# Changes to a minibinder against an anti-sigma factor antagonist

The starting design was a 66-residue minibinder that laid two helices against an anti-sigma factor antagonist from Saccharomonospora. All structures and binding outcomes here came from a model's assessment of the interface, and none was measured.

Target sequence: MTDPVAPGTGVTSPLPSTDSHGIRIDLEPHWGGEVILARVTGELDLLSTPVLQQWIAQHAPRSRSQGFVLDMRDVDFFSAAGLGVLTGLADHAAHHGVPWALVADTRIVLRPLYVTGLEQRLPLYRSVVDALDAVRDSVHTA

Starting binder: MTPDEIARYVEDELREILANPGEQGYLRHFVRFLRDARREGLYNARLAAVEAELRRHAPDVDAADD

Modelled complex:
């Protein structure tokens, strides 16, 4: 009896984020990939921070023709090392001229930004819609 | 973050948690936060004192986490 199996359906995604201590990163291209939205869900701790850092190094845009939005609203643990990922992303974006934005609206992400003063140096938004629009506008004005 | 920035951050958060009884759940978060920072080498005498004070208010949180 041979029932056809629908390949690529369901939850067969590569689960490196699950193996990375509860962090999941979902990539959403917007406007045909002109802006890439990365949604981070779960815990950004000592063990998972390198996973996000590696993922950014591999998947963040490397030219001014694409923009990048990092959405951290669903992060429910944020370690001191997590700030290093954000500064590294800012450095990456500046080095390659990539328009980008950070979306965060929770106490556990925002307060360490304010304590360190990084909120003044990061393109911080409270809304994904506003961040996507701002980043797209920056891509179009380059 | 430097160890001093971490200590200041957690000192401020502990003060707010103690002032707001509904925020006791954050004690577990900050115990874990300090443990991760220490494992990354972010540690000094001020941070150790903050950790001790935090654990005094939540003596069973670490045991429940592990």
């Amino acid at each position: 009896m041979t029932d056809p199996v629908a390949p690529g359906t369901g939850v067969t995604s590569p689960l490196p984020s699950t193996d990375s201590h509860g962090i999941r990163i979902d990539l959403e291209p917007h406007w045909g990939g002109e802006v890439i939205l990365a949604r981070v869900t779960g815990e950004l701790d000592l063990l998972s921070t390198p996973v996000l850092q590696q993922w950014i190094a591999q998947h963040a845009p490397r030219s001014r023709s694409q923009g990048f939005v990092l959405d951290m609203r669903d992060v429910d643990f944020f370690s001191a090392a997590g700030l290093g990922v954000l500064t590294g992303l800012a450095d990456h974006a500046a080095h390659h001229g990539v328009p980008w934005a950070l979306v965060a609206d929770t106490r556990i992400v925002l307060r360490p930004l304010y304590v360190t003063g990084l909120e003044q140096r990061l393109p911080l938004y409270r809304s994904v819609v506003d961040a996507l629009d701002a980043v797209r506008d920056s891509v179009h004005t380059a | 973050m430097t160890p001093d920035e971490i200590a200041r951050y957690v000192e401020d958060e502990l003060r707010e948690i103690l002032a707001n009884p509904g925020e006791q759940g954050y004690l577990r978060h900050f115990v874990r936060f300090l443990r991760d920072a220490r494992r990354e080498g972010l540690y000094n005498a001020r941070l150790a004192a903050v950790e001790a004070e935090l654990r005094r208010h939540a003596p069973d949180v670490d045991a429940a986490d592990d």

On the binder's first helix, Y9 rested against target R111, P112 and V115, while E13 and E16 formed salt bridges with target R107 and R111. The second helix faced mainly loops: binder F33 covered target F78, S79 and A80, and binder R32 paired with the acidic target residues E43 and D45.

## Mutant 1: E5K/L42F

Binder E5, in the first helix, lay against target T116, and the loop residue L42 grazed target A80. Predicted binding was weaker than for the start, which remained the running best.

K5 kept the T116 contact and F42 settled against A80, but binder E16 lost its salt bridge to target R111. Either the charge reversal or the larger ring could have been responsible.

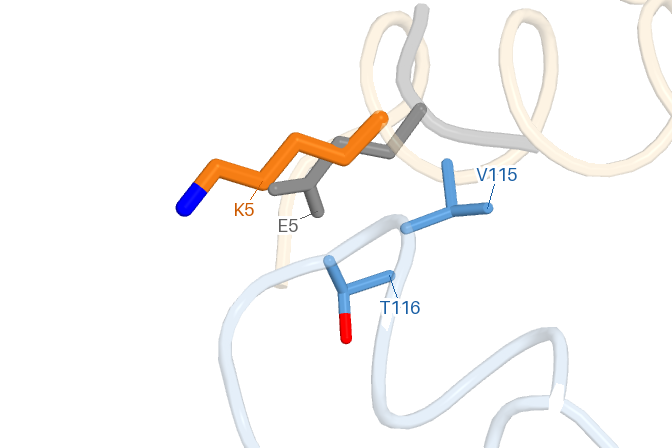
E5K is shown beside target V115 and T116, with the old side chain gray, the new one orange and target residues blue. Each close-up shows one of several predicted models, with close polar atoms joined by dashes; only those that persist from model to model count as bonds in the text.

## Mutant 2: F33H/E40K/L42M

In the second helix, F33 covered target F78, S79 and A80, and E40 touched target L46 and A81; binder L42 just reached A80. The mutant ranked far lower and was dropped.

The model could not place it reliably. A polar histidine may have suited the patch under F33 poorly, though the other changes could also have contributed.

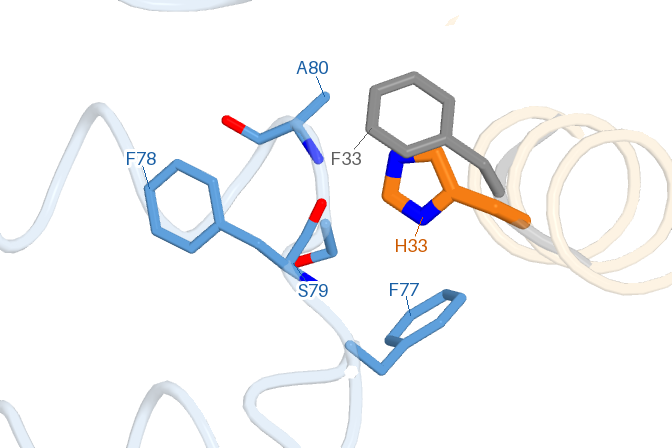
F33H is overlaid on the earlier design's pose, near target F77, F78, S79 and A80.

## Mutant 3: Y26R/H29Y

Both residues sat in the second helix, Y26 against target R107 and I108, and H29 against target F77 and I108. The predicted effect was strongly positive, and this mutant became the running best.

Y29 kept the histidine's contacts and added a hydrogen bond to the backbone of target F78. Binder D12 gained a salt bridge to target R111, while binder E16 and E23 lost theirs to R111 and R107, respectively. Since R26 sat near the like charge of R107, the longer reach of tyrosine's hydroxyl seemed the likelier benefit, but neither change was tested alone.

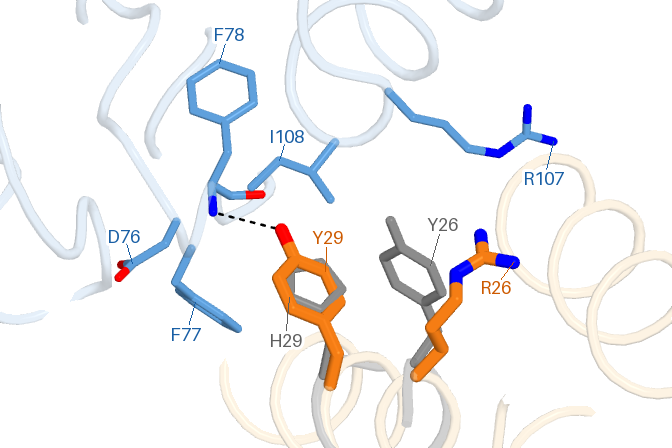
H29Y and Y26R appear with target D76, F77, F78, R107 and I108.

## Mutant 4: Y9F/F33W/D36G

Binder Y9 touched target R111, P112 and V115, F33 spanned target F77 through A80, and D36 lay against target L46, hydrogen-bonding to its backbone. Predicted binding was much weaker than for the running best.

F9 kept the same partners and W33 bonded to the backbone of target F78, but G36 made no lasting contact, and the binder's N-terminal end lost some packing. Glycine may have loosened the helix as well as releasing L46, and the bulky tryptophan may have shifted the fit.

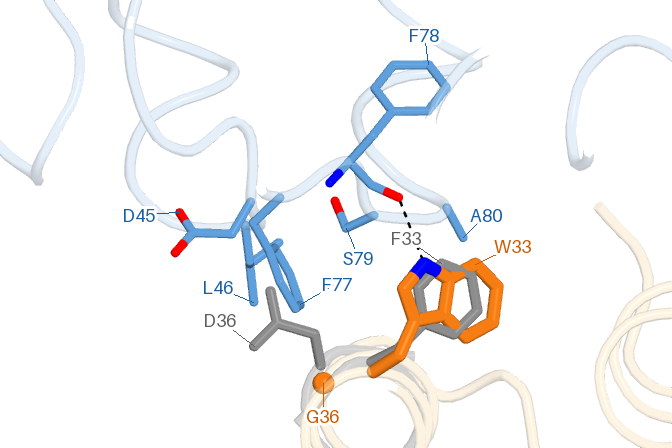
F33W and D36G are drawn with target D45, L46 and F77 through A80.

## Mutant 5: R26Q/E40F

Binder R26 sat close to the positive target R107, while E40 leaned on target L46 and A81. The ranking hardly moved, and neither change was kept.

Q26 had no stable partner, and F40 touched the same residues as the glutamate. Unless opposing effects cancelled, neither the arginine at 26 nor the acid at 40 appeared essential.

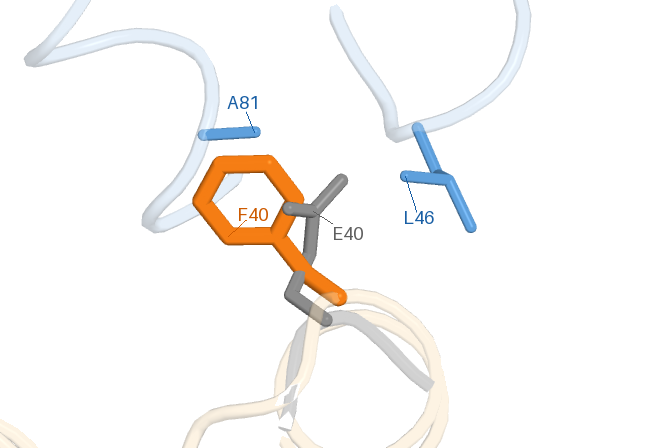
E40F is shown next to target L46 and A81.

## Mutant 6: Y29M/R32I

Binder Y29 contacted target F77, I108 and the F78 backbone; R32 bridged to target E43 and D45 and also lay on F77. This pair ranked far below the running best.

No dependable pose emerged. Methionine lacks tyrosine's hydroxyl and isoleucine lacks arginine's charge, so the second helix probably lost polar anchors at both sites.

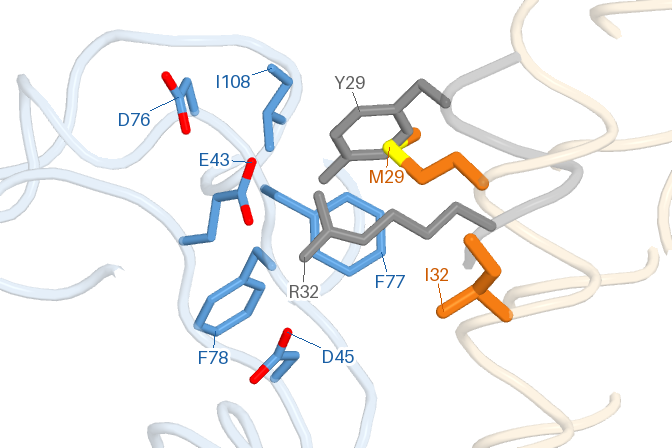
Y29M and R32I appear among target E43, D45, F77, F78 and I108.

## Mutant 7: E13W/R32N

Binder E13 formed salt bridges with target R107 and R111, as binder R32 did with target E43 and D45. The predicted effect was strongly negative.

The bound arrangement was too uncertain to read. Each helix had given up a charge complementary to the target, a plausible cause, although the two losses could not be separated.

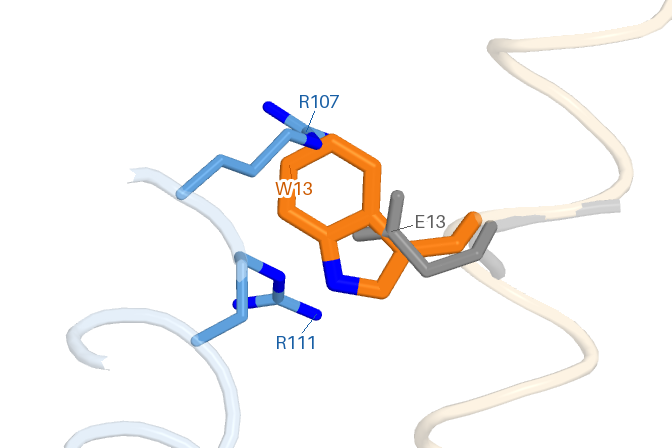
E13W is laid onto the earlier design's pose beside target R107 and R111.

## Mutant 8: E5M/E13W/Y29G

In the running best, E5 touched target V115 and T116, E13 paired with target R107 and R111, and Y29 met target F77, F78 and I108. Predicted binding became far weaker.

The model settled on no trustworthy placement. Removing the ring at 29 or the charge at 13 could each account for this, and the part played by M5 remained unknown.

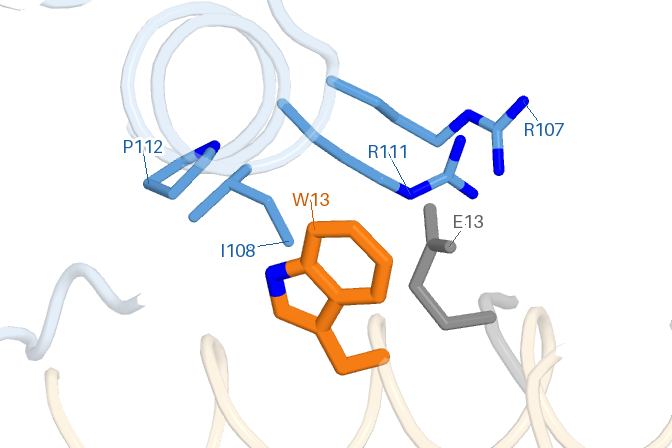
E13W is shown with target R107, I108, R111 and P112.

## Mutant 9: E5G/D12E/E16D

Along the first helix, E5 rested on target V115 and T116, D12 bridged to target R111, and E16 only brushed target R107. The mutant ranked higher, and all three changes were carried into the new running best.

E12 kept its salt bridge and also reached V115, D16 formed a salt bridge with R107, and binder R8 came against V115. G5 made little contact, and binder M1 lost some packing. Adjusting the lengths of the two acids may have fitted them better to the arginines, although removing the side chain at 5 could also have helped.

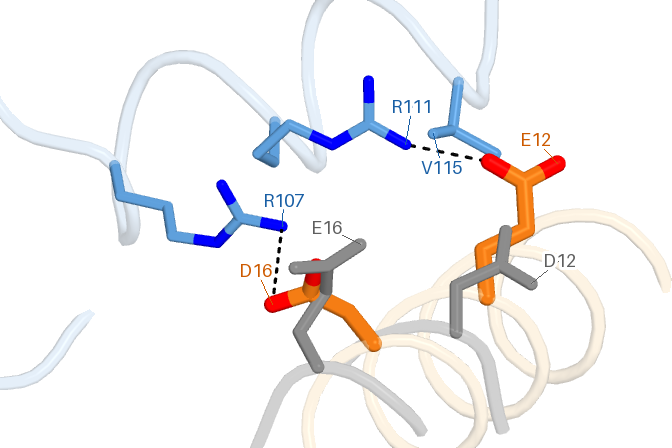
D12E and E16D are drawn with target R107, R111 and V115.

## Mutant 10: Y9L/R26H/R32P

Binder Y9 lay on target R111, P112 and V115, R26 neighboured target R107, and R32 engaged target E43, D45 and F77. Against the new running best, the predicted effect was large and negative.

There was no reliable pose to inspect. Proline cannot form the arginine's salt bridges and tends to break helices, making it a likely contributor, alongside the loss of the ring at 9.

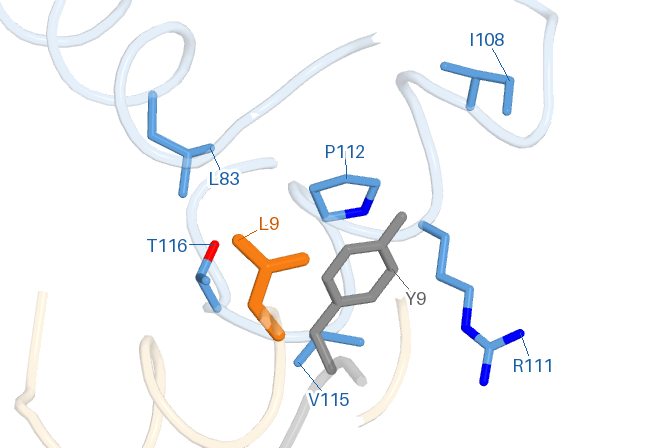
Y9L appears with target L83, I108, R111, P112, V115 and T116.

## Mutant 11: D36Q/Y43V

Binder D36 touched target L46 and bonded to its backbone, close to the like charge of target D45. The binder's loop residue Y43 had no consistent target contact. Predicted binding was essentially unchanged, so the running best stood.

Q36 preserved the backbone bond and lay against target D45 and F77. Removing the charge brought no evident gain, suggesting that repulsion there had cost little.

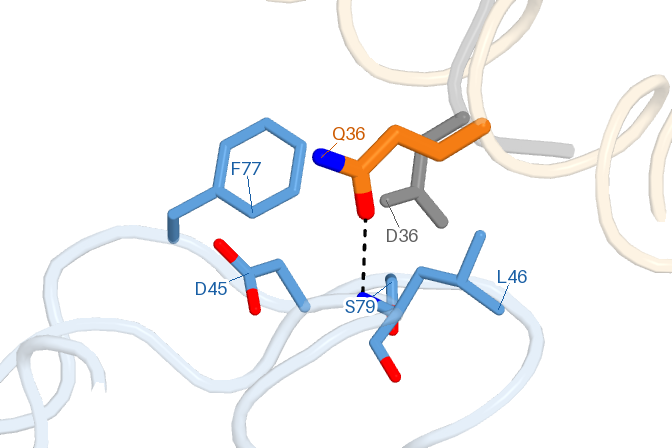
D36Q is shown near target D45, L46, F77 and S79.

## Mutant 12: Y9E/D16L

Binder Y9 covered target R111, P112 and V115, and D16 paired with target R107. With both replaced, the design ranked much lower.

Its position on the target was uncertain. Although glutamate might attract R111, it probably made a poor substitute for a ring against proline and valine, and leucine could not keep the salt bridge at 16.

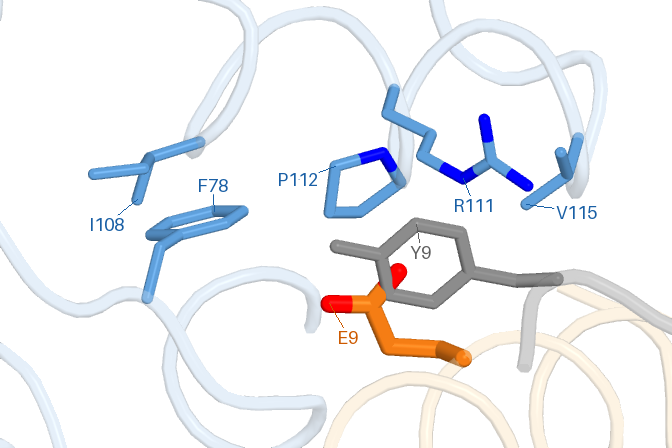
Y9E is drawn with target F78, I108, R111, P112 and V115.

## Mutant 13: E12S/D16E/E40Q

Binder E12 contacted target R111 and V115, D16 bridged to target R107, and E40 lay on target L46 and A81, bonding to the A81 backbone. The predicted effect was about neutral, and the changes were not retained.

S12 hydrogen-bonded to R111, E16 scarcely reached R107, and Q40 kept the glutamate's contacts. Binder R8 let go of V115, while binder D36 gained contact with target D45. The contacts did not explain why the first helix's losses cost so little.

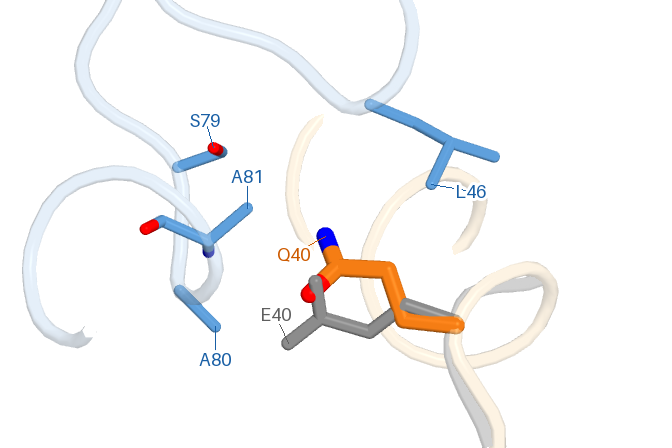
E40Q appears beside target L46, S79, A80 and A81.

## Mutant 14: F30M/L42F

Binder F30, in the second helix, made no sustained contact with the target, and L42 skimmed target A80. Predicted binding was weaker than for the running best.

M30 stayed off the target and F42 rested on A80. Binder D36 lost its bond to the target L46 backbone, though binder E40 gained one to target S79. Both mutants containing L42F had ranked lower, hinting that the ring fitted poorly, but M30 might also have disturbed the binder's own packing.

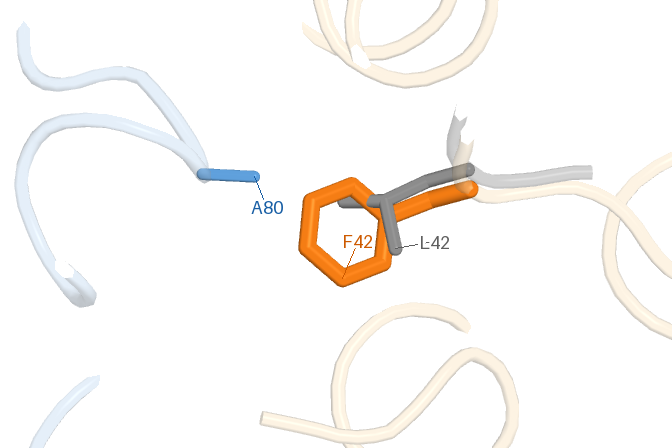
L42F is shown with target A80.

## Mutant 15: A37F/R39L/E40Q

Late in the second helix, A37 and R39 lightly touched target A80 and L46, respectively, while E40 contacted L46 and target A81. The mutant fell far below the running best.

F37 lay against A80, L39 remained marginal, Q40 lacked the A81 backbone bond, and binder E13 lost its salt bridge to target R111. Because E40Q had been tolerated in mutant 13, the added bulk at 37 or the loss of R39 seemed the likelier cause.

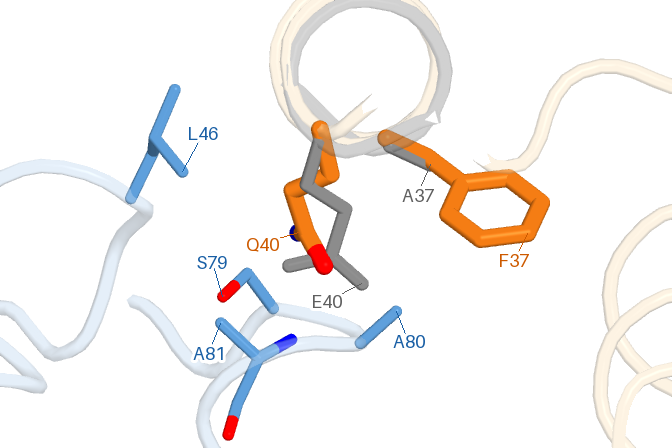
E40Q and A37F are drawn with target L46, S79, A80 and A81.

## Mutant 16: Y9L/Y29H/F33L

Binder Y9 sat on target R111, P112 and V115, Y29 met target F77, F78 and I108, and F33 spanned target F77 through A80. Predicted binding was far weaker, leaving the running best in place.

The model found no convincing pose. The smaller side chains probably covered these surfaces less fully, and histidine lacked the hydroxyl that could reach the F78 backbone.

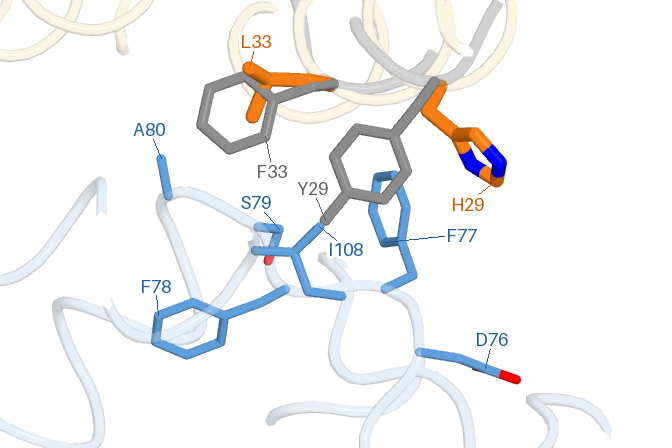
F33L and Y29H are overlaid on the earlier design's pose, with target D76 through A80 and I108.

## The final design: E5G/D12E/E16D/Y26R/H29Y

The best design overall was mutant 9, which included the changes from mutant 3. It ranked far higher than the start, and its interface was predicted with confidence.

Final binder: MTPDGIARYVEEELRDILANPGEQGRLRYFVRFLRDARREGLYNARLAAVEAELRRHAPDVDAADD

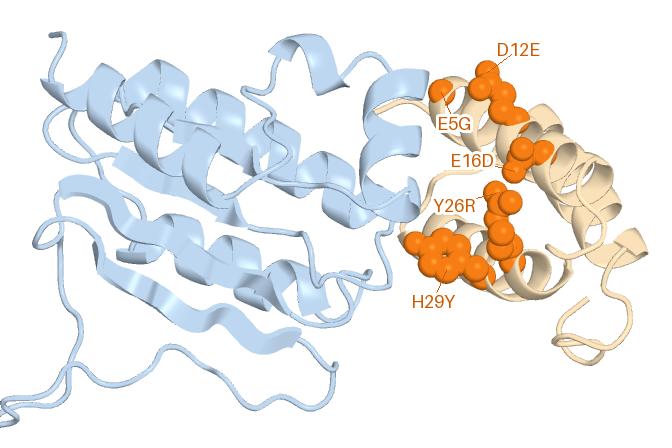
The whole final complex is shown with the target pale blue, the binder pale orange and the side chains that differ from the start as orange spheres.

## What this target wants from a binder

The predictions favored three aromatic residues on the binder: Y9 against target R111, P112 and V115; Y29 against target F77 and I108, with a hydrogen bond to the F78 backbone; and F33 over target F77 through A80. Around them they favored complementary charges, with binder R32 facing target E43 and D45, and binder E13 facing target R107 and R111. Binder E12 and D16 added salt bridges to those arginines but appeared more replaceable.

Binder positions 26, 36 and 40 were more permissive. Each accepted glutamine, which at 36 preserved the bond to the target L46 backbone, and 40 also accepted phenylalanine.

The predictions disfavored mutants that replaced the three aromatics with smaller or charged residues, removed the charge at 13 or 32, put glycine or proline into the second helix, or added phenylalanine at 37 or 42 beside target A80. Every mutant combined changes, so these preferences for single positions remained inferences.